Nanobody Recognition of a CBS Domain Protein: Side Chains at a Greasy Loop

A phenylalanine in a loop, with an isoleucine just before it, is the most distinctive feature of this site. The target is a CBS domain-containing protein from Gammaproteobacteria, and the sequence shown may be only one domain of it. CBS domains usually work in pairs, and many bind adenine nucleotides. The binder is a nanobody, a single antibody domain that reads its target mainly through three loops, CDR1, CDR2 and CDR3. Structures and outcomes alike were computed, not measured, and any of them could be mistaken.

Target sequence: MHDIPIDHVMTPDPATVSPQSSAAEARRLLDSNVINHLPVVEDGRLVGILSSSDFLKLHLLDGKLPIFADATVSQIMETKVIVLRETSTLLDAAEKLSIGGFHALPVVDRKKRLVGMVTSSDLIGELVSRLDGQRAG

Starting nanobody: QVQLVESGGGLVQAGGSLRLSCAASGYTSSILTTGWYRQAPGKERELVAGISRLLNVTYYADSVKGRFTISRDNAKNTVYLQMNSLKPEDTAVYYCAAVVDTENFDLYWGQGTQVTVSS

Here is the predicted structure of the unmutated complex.
Amino acid sequence: MHDIPIDHVMTPDPATVSPQSSAAEARRLLDSNVINHLPVVEDGRLVGILSSSDFLKLHLLDGKLPIFADATVSQIMETKVIVLRETSTLLDAAEKLSIGGFHALPVVDRKKRLVGMVTSSDLIGELVSRLDGQRAG
Amino acid sequence: QVQLVESGGGLVQAGGSLRLSCAASGYTSSILTTGWYRQAPGKERELVAGISRLLNVTYYADSVKGRFTISRDNAKNTVYLQMNSLKPEDTAVYYCAAVVDTENFDLYWGQGTQVTVSS
């Protein structure tokens, strides 16, 4: 379990958005892909992350005082993104997710290019698979 | 439990300038978004400018872009609206509004300040 490479668990080639895109377009991508996190990528490189909770809060604020109609992804994204490297393990992912109240981590290469995403659900699914395998064995 | 008090209104000739202030008191650290609305007699209230403390976003209505500037002084818990190149069409009561980080994102209003632009 400790040596499981993250690329065996992660979702490769996740949906992304550019920092120049509108907040509305990013919201549509979250909704249409049924995902809770959307990495922000420029020229292949990870530059930020958006979450469904960010958009819920933004939607509620805009309903009360509508100043966000023309907001861009770059204006609302979180830029301090906790990431995994492609060389990380399942344990590395579990440790980071257990601490932070985040449910997803981008996986990047040496040049900070996005190569995947890992979620708490991915980790739970892998744990279930391995526990079932131990019962069989 | 946020109170907003507008000041800085008055009578000014076309082409002139005014600076409105919206001073906040109470639980001011909970204010997320502040905006300026205006209402001329017989017209609906309209949002003219807004600023988010949290997201570094400013907004301006098309009718005021390039002439009005919204800014924030966190030390004084005050949001300003600098109004330049004023036109008679800018005549209105100007209201400050703030959205507060509560369960319902409550909206608080000031009592308004009159701006009159004469030709």
């Amino acid at each position: 379990m400790h040596d499981i490479p993250i690329d065996h668990v992660m979702t490769p080639d996740p949906a992304t958005v550019s920092p120049q895109s509108s907040a509305a377009e990013a919201r549509r991508l979250l909704d249409s892909n049924v995902i809770n996190h959307l990495p922000v990528v420029e020229d292949g490189r990870l530059v930020g992350i958006l979450s469904s909770s960010d958009f819920l809060k933004l939607h509620l604020l805009d309903g009360k005082l509508p100043i966000f109609a023309d907001a861009t992804v770059s204006q609302i994204m979180e830029t301090k993104v906790i990431v995994l490297r492609e060389t990380s393990t399942l344990l590395d992912a579990a440790e980071k997710l257990s601490i932070g109240g985040f449910h997803a981590l981008p996986v990047v290469d040496r040049k900070k290019r996005l190569v995947g995403m890992v979620t708490s659900s991915d980790l739970i699914g892998e744990l279930v698979s391995r526990l079932d395998g131990q019962r069989a064995g | 439990q946020v109170q907003l008090v507008e000041s800085g209104g008055g009578l000014v000739q076309a082409g002139g300038s005014l600076r409105l202030s919206c001073a906040a008191s109470g639980y001011t650290s909970s204010i997320l978004t502040t905006g300026w609305y205006r209402q001329a007699p017989g017209k609906e209230r309209e949002l003219v400018a807004g600023i988010s403390r949290l997201l570094n976003v400013t907004y301006y209505a098309d009718s005021v872009k390039g002439r009005f500037t919204i800014s924030r002084d966190n030390a004084k818990n005050t949001v300003y609206l600098q109004m330049n190149s004023l036109k008679p069409e800018d005549t209105a009561v100007y209201y400050c509004a703030a959205v507060v980080d509560t369960e319902n994102f409550d909206l608080y209003w000031g009592q308004g300040t009159q701006v009159t632009v004469s030709s």

Residues are numbered sequentially along each chain, not by an antibody scheme. The phenylalanine is the target's F68. Around it lie L65, P66, I67 and A71 in loops, and K57, L58, L60, L61, K64, Q75 and I76 in helices. In the starting model, the binder's CDR1 met L61, L65 and I67, its CDR2 met I67, F68 and Q75, and its CDR3 met L60, L61, K64 and L65. Framework residues Y37 and L47 covered L65, with L47 also reaching P66. Each step below was judged against the reference, meaning the best design so far.

1. Step 1 was T33→F, in CDR1. T33 rested against the target's L65 and I67. The substitution was predicted to make binding much weaker, so the starting design remained the reference. The model found no dependable placement for F33, so there were no new contacts to read. Phenylalanine is far larger than threonine, and it may simply not have fitted.

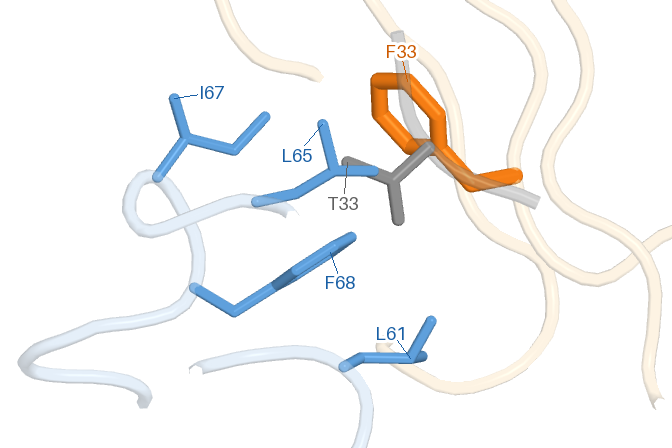
Close-up of T33→F, with the old side chain gray, the new one orange and the target's L61, L65, I67 and F68 blue. Only one of the repeated predictions is pictured each time, with dashes for its possible hydrogen bonds; a bond that most other predictions lack is treated as absent in the text.

2. Step 2 was S52→N + L107→T. In CDR2, S52 sat against the target's F68; in CDR3, L107 lightly grazed K64 and L65. Our model estimated that the pair greatly diminished binding, and the reference stayed put. Neither new residue could be placed reliably. One change added bulk and polarity near an aromatic ring, and the other gave up a greasy side chain. Either could have done the harm, and the step cannot separate them.

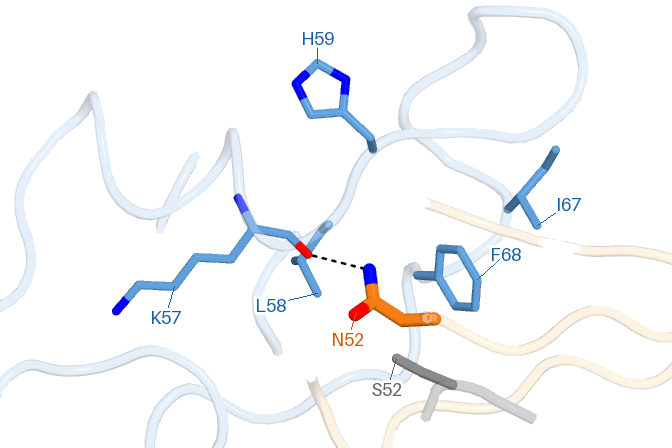
Close-up of S52→N, with the target's K57, L58, H59, I67 and F68.

3. Step 3 was T33→V, a return to the CDR1 position that touched L65 and I67. If I had to sum up the predicted effect in a word, it'd be better, and V33 entered the reference. The valine kept both contacts and added one to F68. Valine is close to threonine in size but has a methyl group in place of the hydroxyl, which probably suited these greasy neighbors.

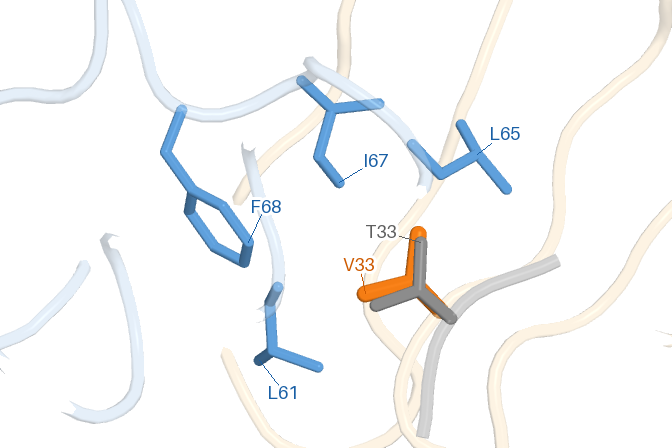
Close-up of T33→V, with the target's L61, L65, I67 and F68.

4. Step 4 was V57→W + V99→Y. In the reference, V57 in CDR2 lay against I67, F68 and Q75, while V99 in CDR3 lay against L61, K64 and L65. When both substitutions were introduced, the modelled complex with the target was much weaker, and the reference did not change. Neither aromatic residue had a trustworthy position. Both were much bulkier than valine, so crowding is a fair guess, though not one that can be pinned on either position.

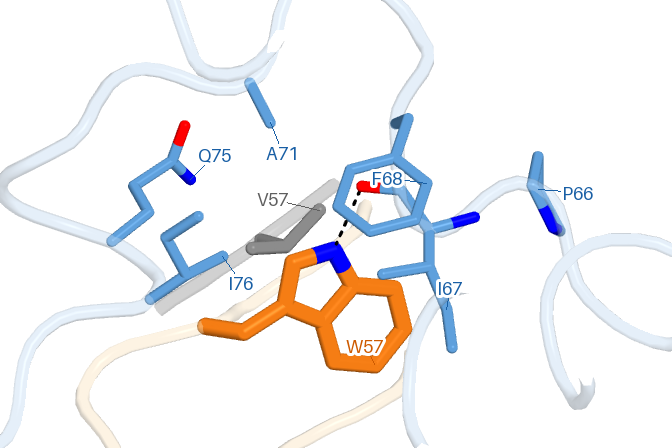
Close-up of V57→W, with the target's P66, I67, F68, A71, Q75 and I76.

5. Step 5 was V99→S, alone, at the CDR3 position that met L61, K64 and L65. It was predicted to make binding much weaker, and V99 was retained. The model gave no reliable pose for S99. Serine is smaller and polar, so it would be expected to offer the two leucines less greasy surface.

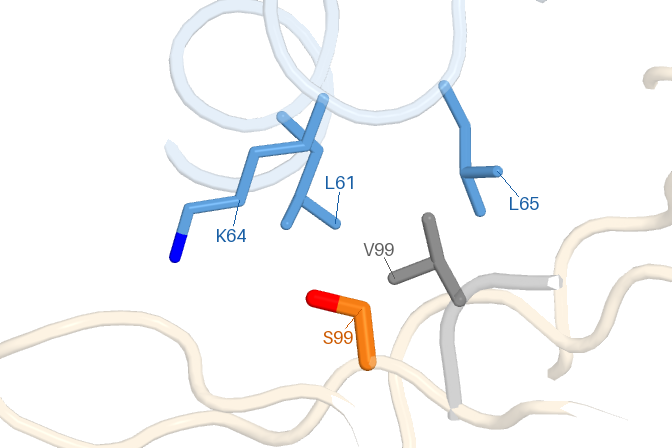
Close-up of V99→S, with the target's L61, K64 and L65.

6. Step 6 was V57→L, at the CDR2 position touching I67, F68 and Q75. Our model estimated that this substitution greatly diminished binding, and V57 stayed in the reference. Again the new side chain could not be placed with confidence. Leucine is as greasy as valine but larger and differently branched, so the likelier problem was fit, not polarity.

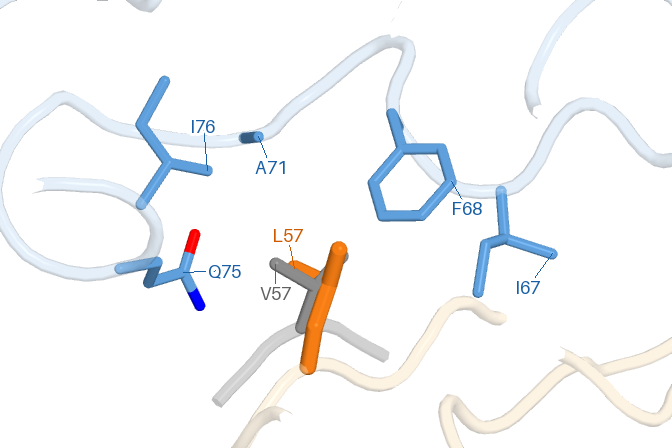
Close-up of V57→L, with the target's I67, F68, A71, Q75 and I76.

7. Step 7 was L55→M, also in CDR2, where the leucine lay against F68 and I76. If I had to sum up its predicted effect in a word, it'd be neutral, and the reference kept L55. M55 held both contacts and also reached L58. Methionine is greasy, flexible and similar in size to leucine, which may be why the exchange cost so little; the extra contact brought no visible gain.

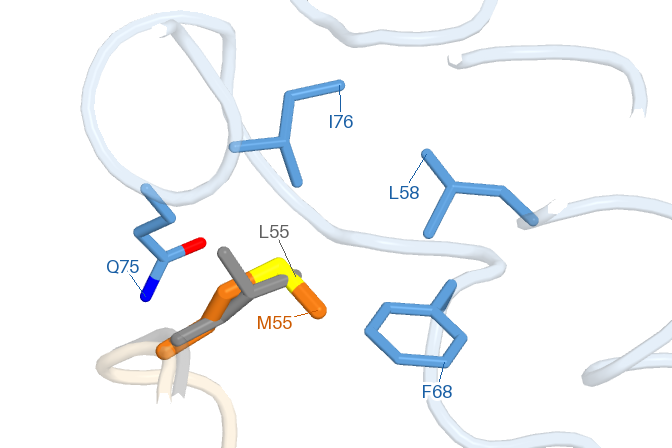
Close-up of L55→M, with the target's L58, F68, Q75 and I76.

8. Step 8 was I51→V + S52→L. I51 only grazed I67, while its CDR2 neighbor S52 sat against F68. When the two were introduced together, the complex with the target was predicted to be much weaker, and the reference was unchanged. Neither residue was placed reliably. Leucine would seem a natural partner for F68, but it is much larger than serine, and space may have been short. The small trim at position 51 could also have contributed.

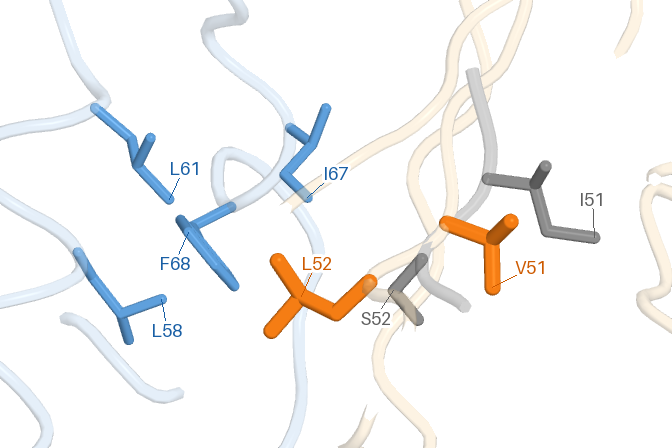
Close-up of S52→L and I51→V, with the target's L58, L61, I67 and F68.

9. Step 9 was T34→S, in CDR1, where the threonine made only slight contact with L65. The substitution was predicted to make binding much weaker, so T34 stayed. S34 had no dependable pose. Serine lacks threonine's methyl group, but so slight a contact does not explain so large a predicted loss.

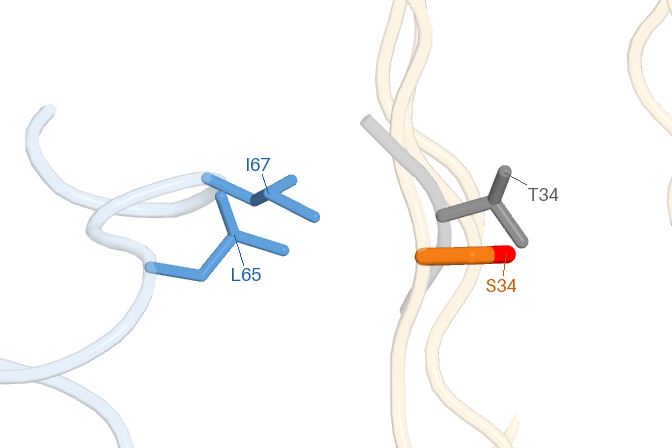
Close-up of T34→S, with the target's L65 and I67.

10. Step 10 was N56→P, in CDR2, where the asparagine's backbone formed a hydrogen bond to the target's Q75. Our model estimated that the substitution boosted binding, and P56 joined V33 in the reference. The backbone hydrogen bond remained, and the proline also packed against Q75. That added packing, along with proline's natural stiffness, may account for the gain.

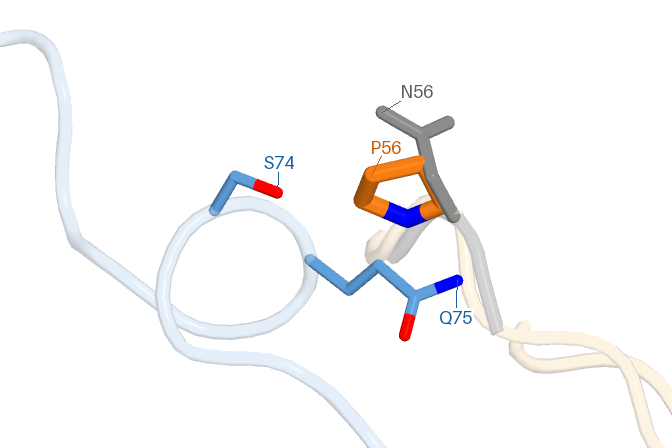
Close-up of N56→P, with the target's S74 and Q75.

11. Step 11 was G50→S, at the edge of CDR2, where the glycine just reached I67. If I had to sum up its predicted effect in a word, it'd be worse, and G50 was kept. The serine side chain formed a hydrogen bond to the backbone of P66. Elsewhere, Y59 gained A69 and the binder's K65 formed a salt bridge with the target's D70, but V33 and S52 both lost F68, and L47 lost L65. The new polar contacts probably did not repay the lost greasy ones.

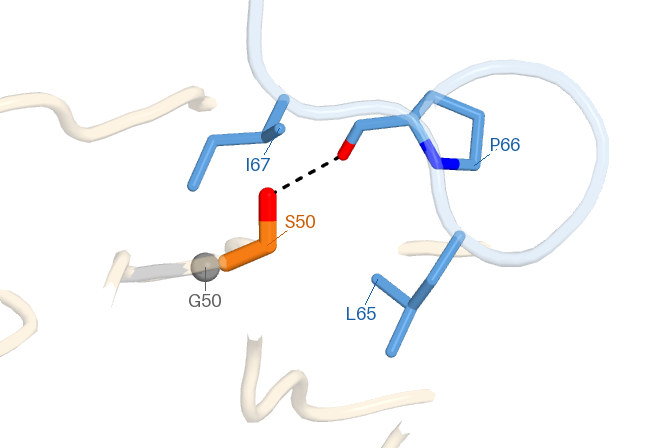
Close-up of G50→S, with the target's L65, P66 and I67.

12. Step 12 was V99→Y + F105→L, both in CDR3. V99 met K64 and L65; F105 lay across K57, L60, L61 and K64. When the pair was introduced, the complex with the target was predicted to be much weaker, and the reference held. Y99 touched L61, K64 and L65, but L105 kept only L60 and L61. L32 and D101 picked up K57, while Y37 lost L65 and L47 lost P66. Losing the aromatic ring beside the lysines may have hurt, but the larger residue at 99 is equally suspect.

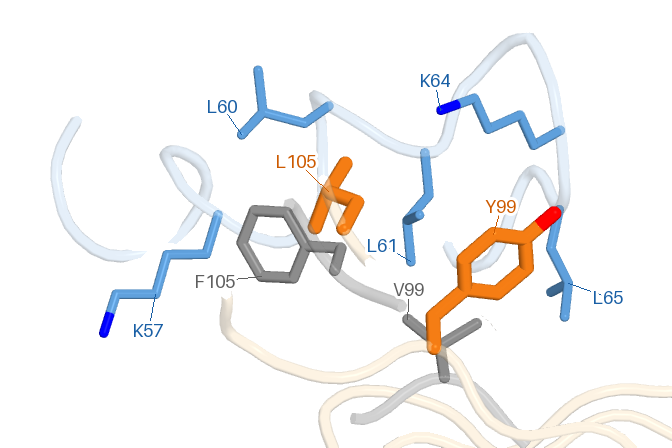
Close-up of F105→L and V99→Y, with the target's K57, L60, L61, K64 and L65.

13. Step 13 was V99→L + F105→I, at the same two positions, with the same starting contacts. The pair was predicted to make binding weaker, and neither substitution was adopted. L99 touched L61, K64 and L65. I105 packed only on L61, though its backbone formed a hydrogen bond to K64. Isoleucine has no flat ring to spread over several residues, which could explain the loss, but the change at 99 cannot be ruled out.

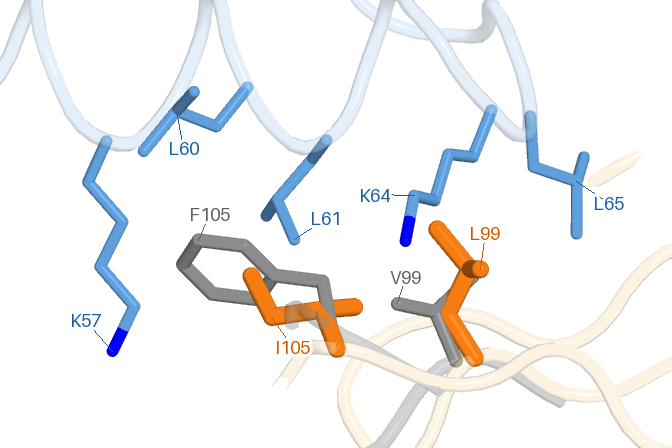
Close-up of F105→I and V99→L, with the target's K57, L60, L61, K64 and L65.

14. Step 14 was V33→R + F105→W. V33 touched L65, I67 and F68, and F105 still covered K57, L60, L61 and K64. Our model estimated that the pair greatly diminished binding, and the reference was unchanged. R33 formed a salt bridge with the target's D62, and its side chain made hydrogen bonds to the backbone of L58 and L65, but its contact with F68 was gone. W105 kept all four of F105's contacts. Burying a charge among greasy residues is costly, which may outweigh the new bonds, though the tryptophan shares the uncertainty.

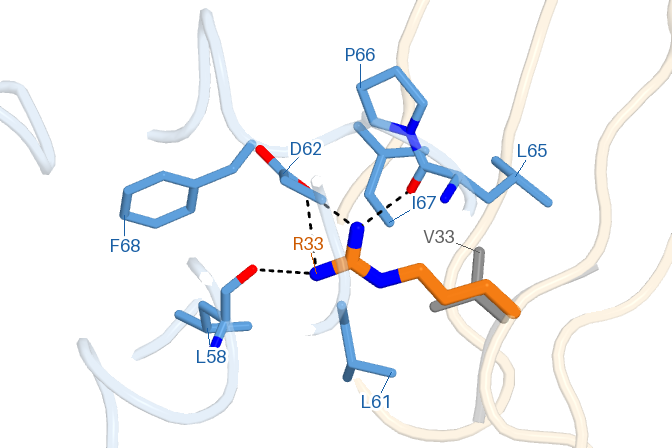
Close-up of V33→R, with the target's L58, L61, D62, L65, P66, I67 and F68.

15. Step 15 was L32→M + F105→Y. In CDR1, L32 lay against L61; in CDR3, F105 covered K57, L60, L61 and K64. If I had to sum up the pair's predicted effect in a word, it'd be better, and both substitutions entered the reference. M32 still met L61, while Y105 kept L60, L61 and K64 but let go of K57. The contacts do not explain the gain. Tyrosine does keep the aromatic ring while adding a polar hydroxyl, which may suit a patch bordered by lysines.

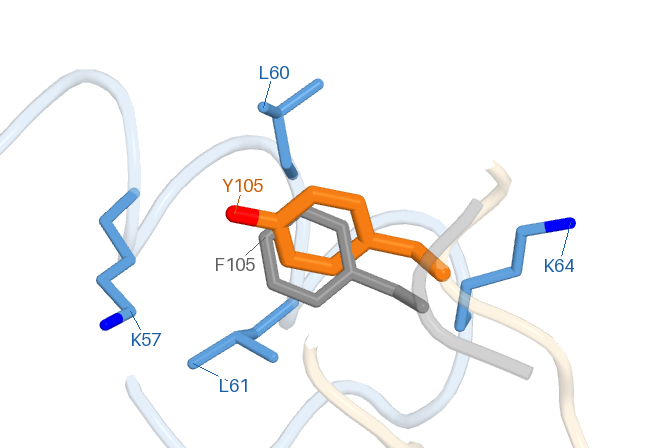
Close-up of F105→Y, with the target's K57, L60, L61 and K64.

16. Step 16 was P56→N, which undid step 10 in the newer reference. P56 packed on Q75 and held it with a backbone hydrogen bond. When asparagine was put back, the complex with the target was predicted to be weaker, so P56 stayed. N56 kept backbone hydrogen bonding to Q75, now including a backbone-to-backbone bond, but lost the packing. Proline was thus favored in two different backgrounds, probably for its packing or its stiffness.

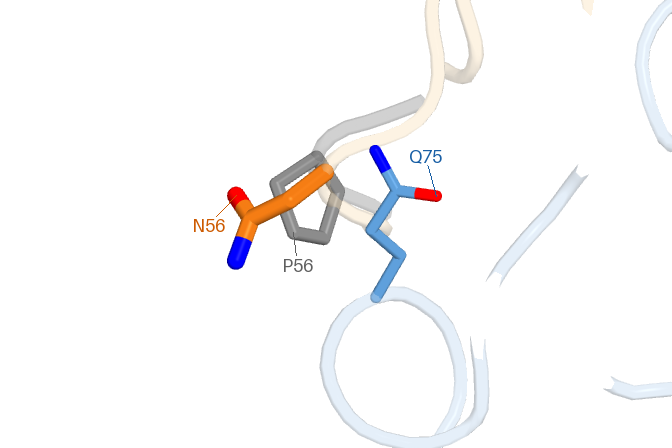
Close-up of P56→N, with the target's Q75.

17. Step 17 was I51→W, at the CDR2 position that only brushed I67. The substitution was predicted to make binding much weaker, and I51 remained. The tryptophan had no dependable placement. It is far bulkier than isoleucine, so there was probably no room for it.

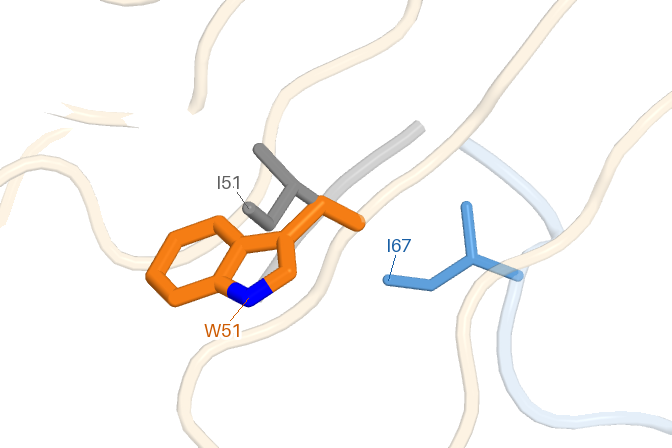
Close-up of I51→W, with the variant laid onto the earlier design's pose beside the target's I67.

The best design overall was therefore the reference from step 15, which carried L32→M, T33→V, N56→P and F105→Y. It was predicted to bind far better than the starting nanobody, and its modelled interface is held with moderate confidence.

Final nanobody: QVQLVESGGGLVQAGGSLRLSCAASGYTSSIMVTGWYRQAPGKERELVAGISRLLPVTYYADSVKGRFTISRDNAKNTVYLQMNSLKPEDTAVYYCAAVVDTENYDLYWGQGTQVTVSS

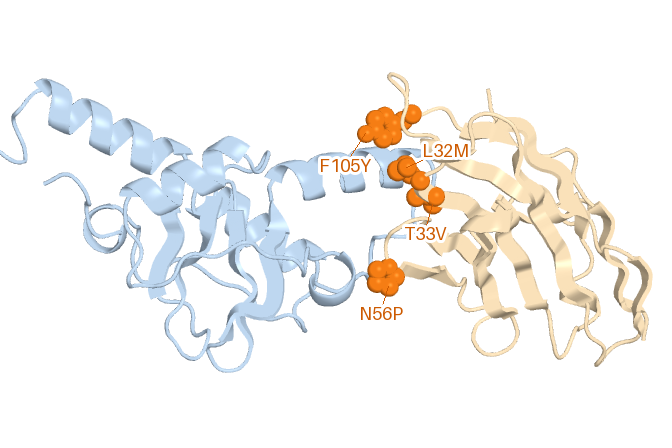
The whole final complex, with the target pale blue, the binder pale orange and the side chains that differ from the start shown as orange spheres.

What does this target want from a binder? The predictions favor a mostly greasy surface whose side chains are closely matched in size to the space around them. At position 33, facing L65, I67 and F68, they favor small, greasy valine over threonine; phenylalanine did badly, as did arginine, though arginine was tried only alongside another change. Position 57, against I67, F68, A71 and Q75, is best left as valine, since even leucine was predicted to cost a great deal. Position 99, beside L61, K64 and L65, needs a greasy side chain rather than serine; larger residues there fared poorly, but only in pairs.

Position 105, over L60, L61 and K64, appears to want an aromatic ring, with tyrosine in the best design, although every test there came with a second change. Position 56 favors proline against Q75, the best-supported lesson here because it was tested in both directions. Position 55 needs a greasy side chain for the F68 and I76 side of the site, and leucine and methionine served about equally well. Serine at 52 is the safe choice near F68, though its replacements were never tested alone.

The main things to avoid are added bulk in CDR2, a charge at position 33, and polar contacts bought at the expense of packing on F68. Residues that barely touch the target also deserve care: I51, T34 and G50 all looked minor, yet changing any of them alone was predicted to weaken binding.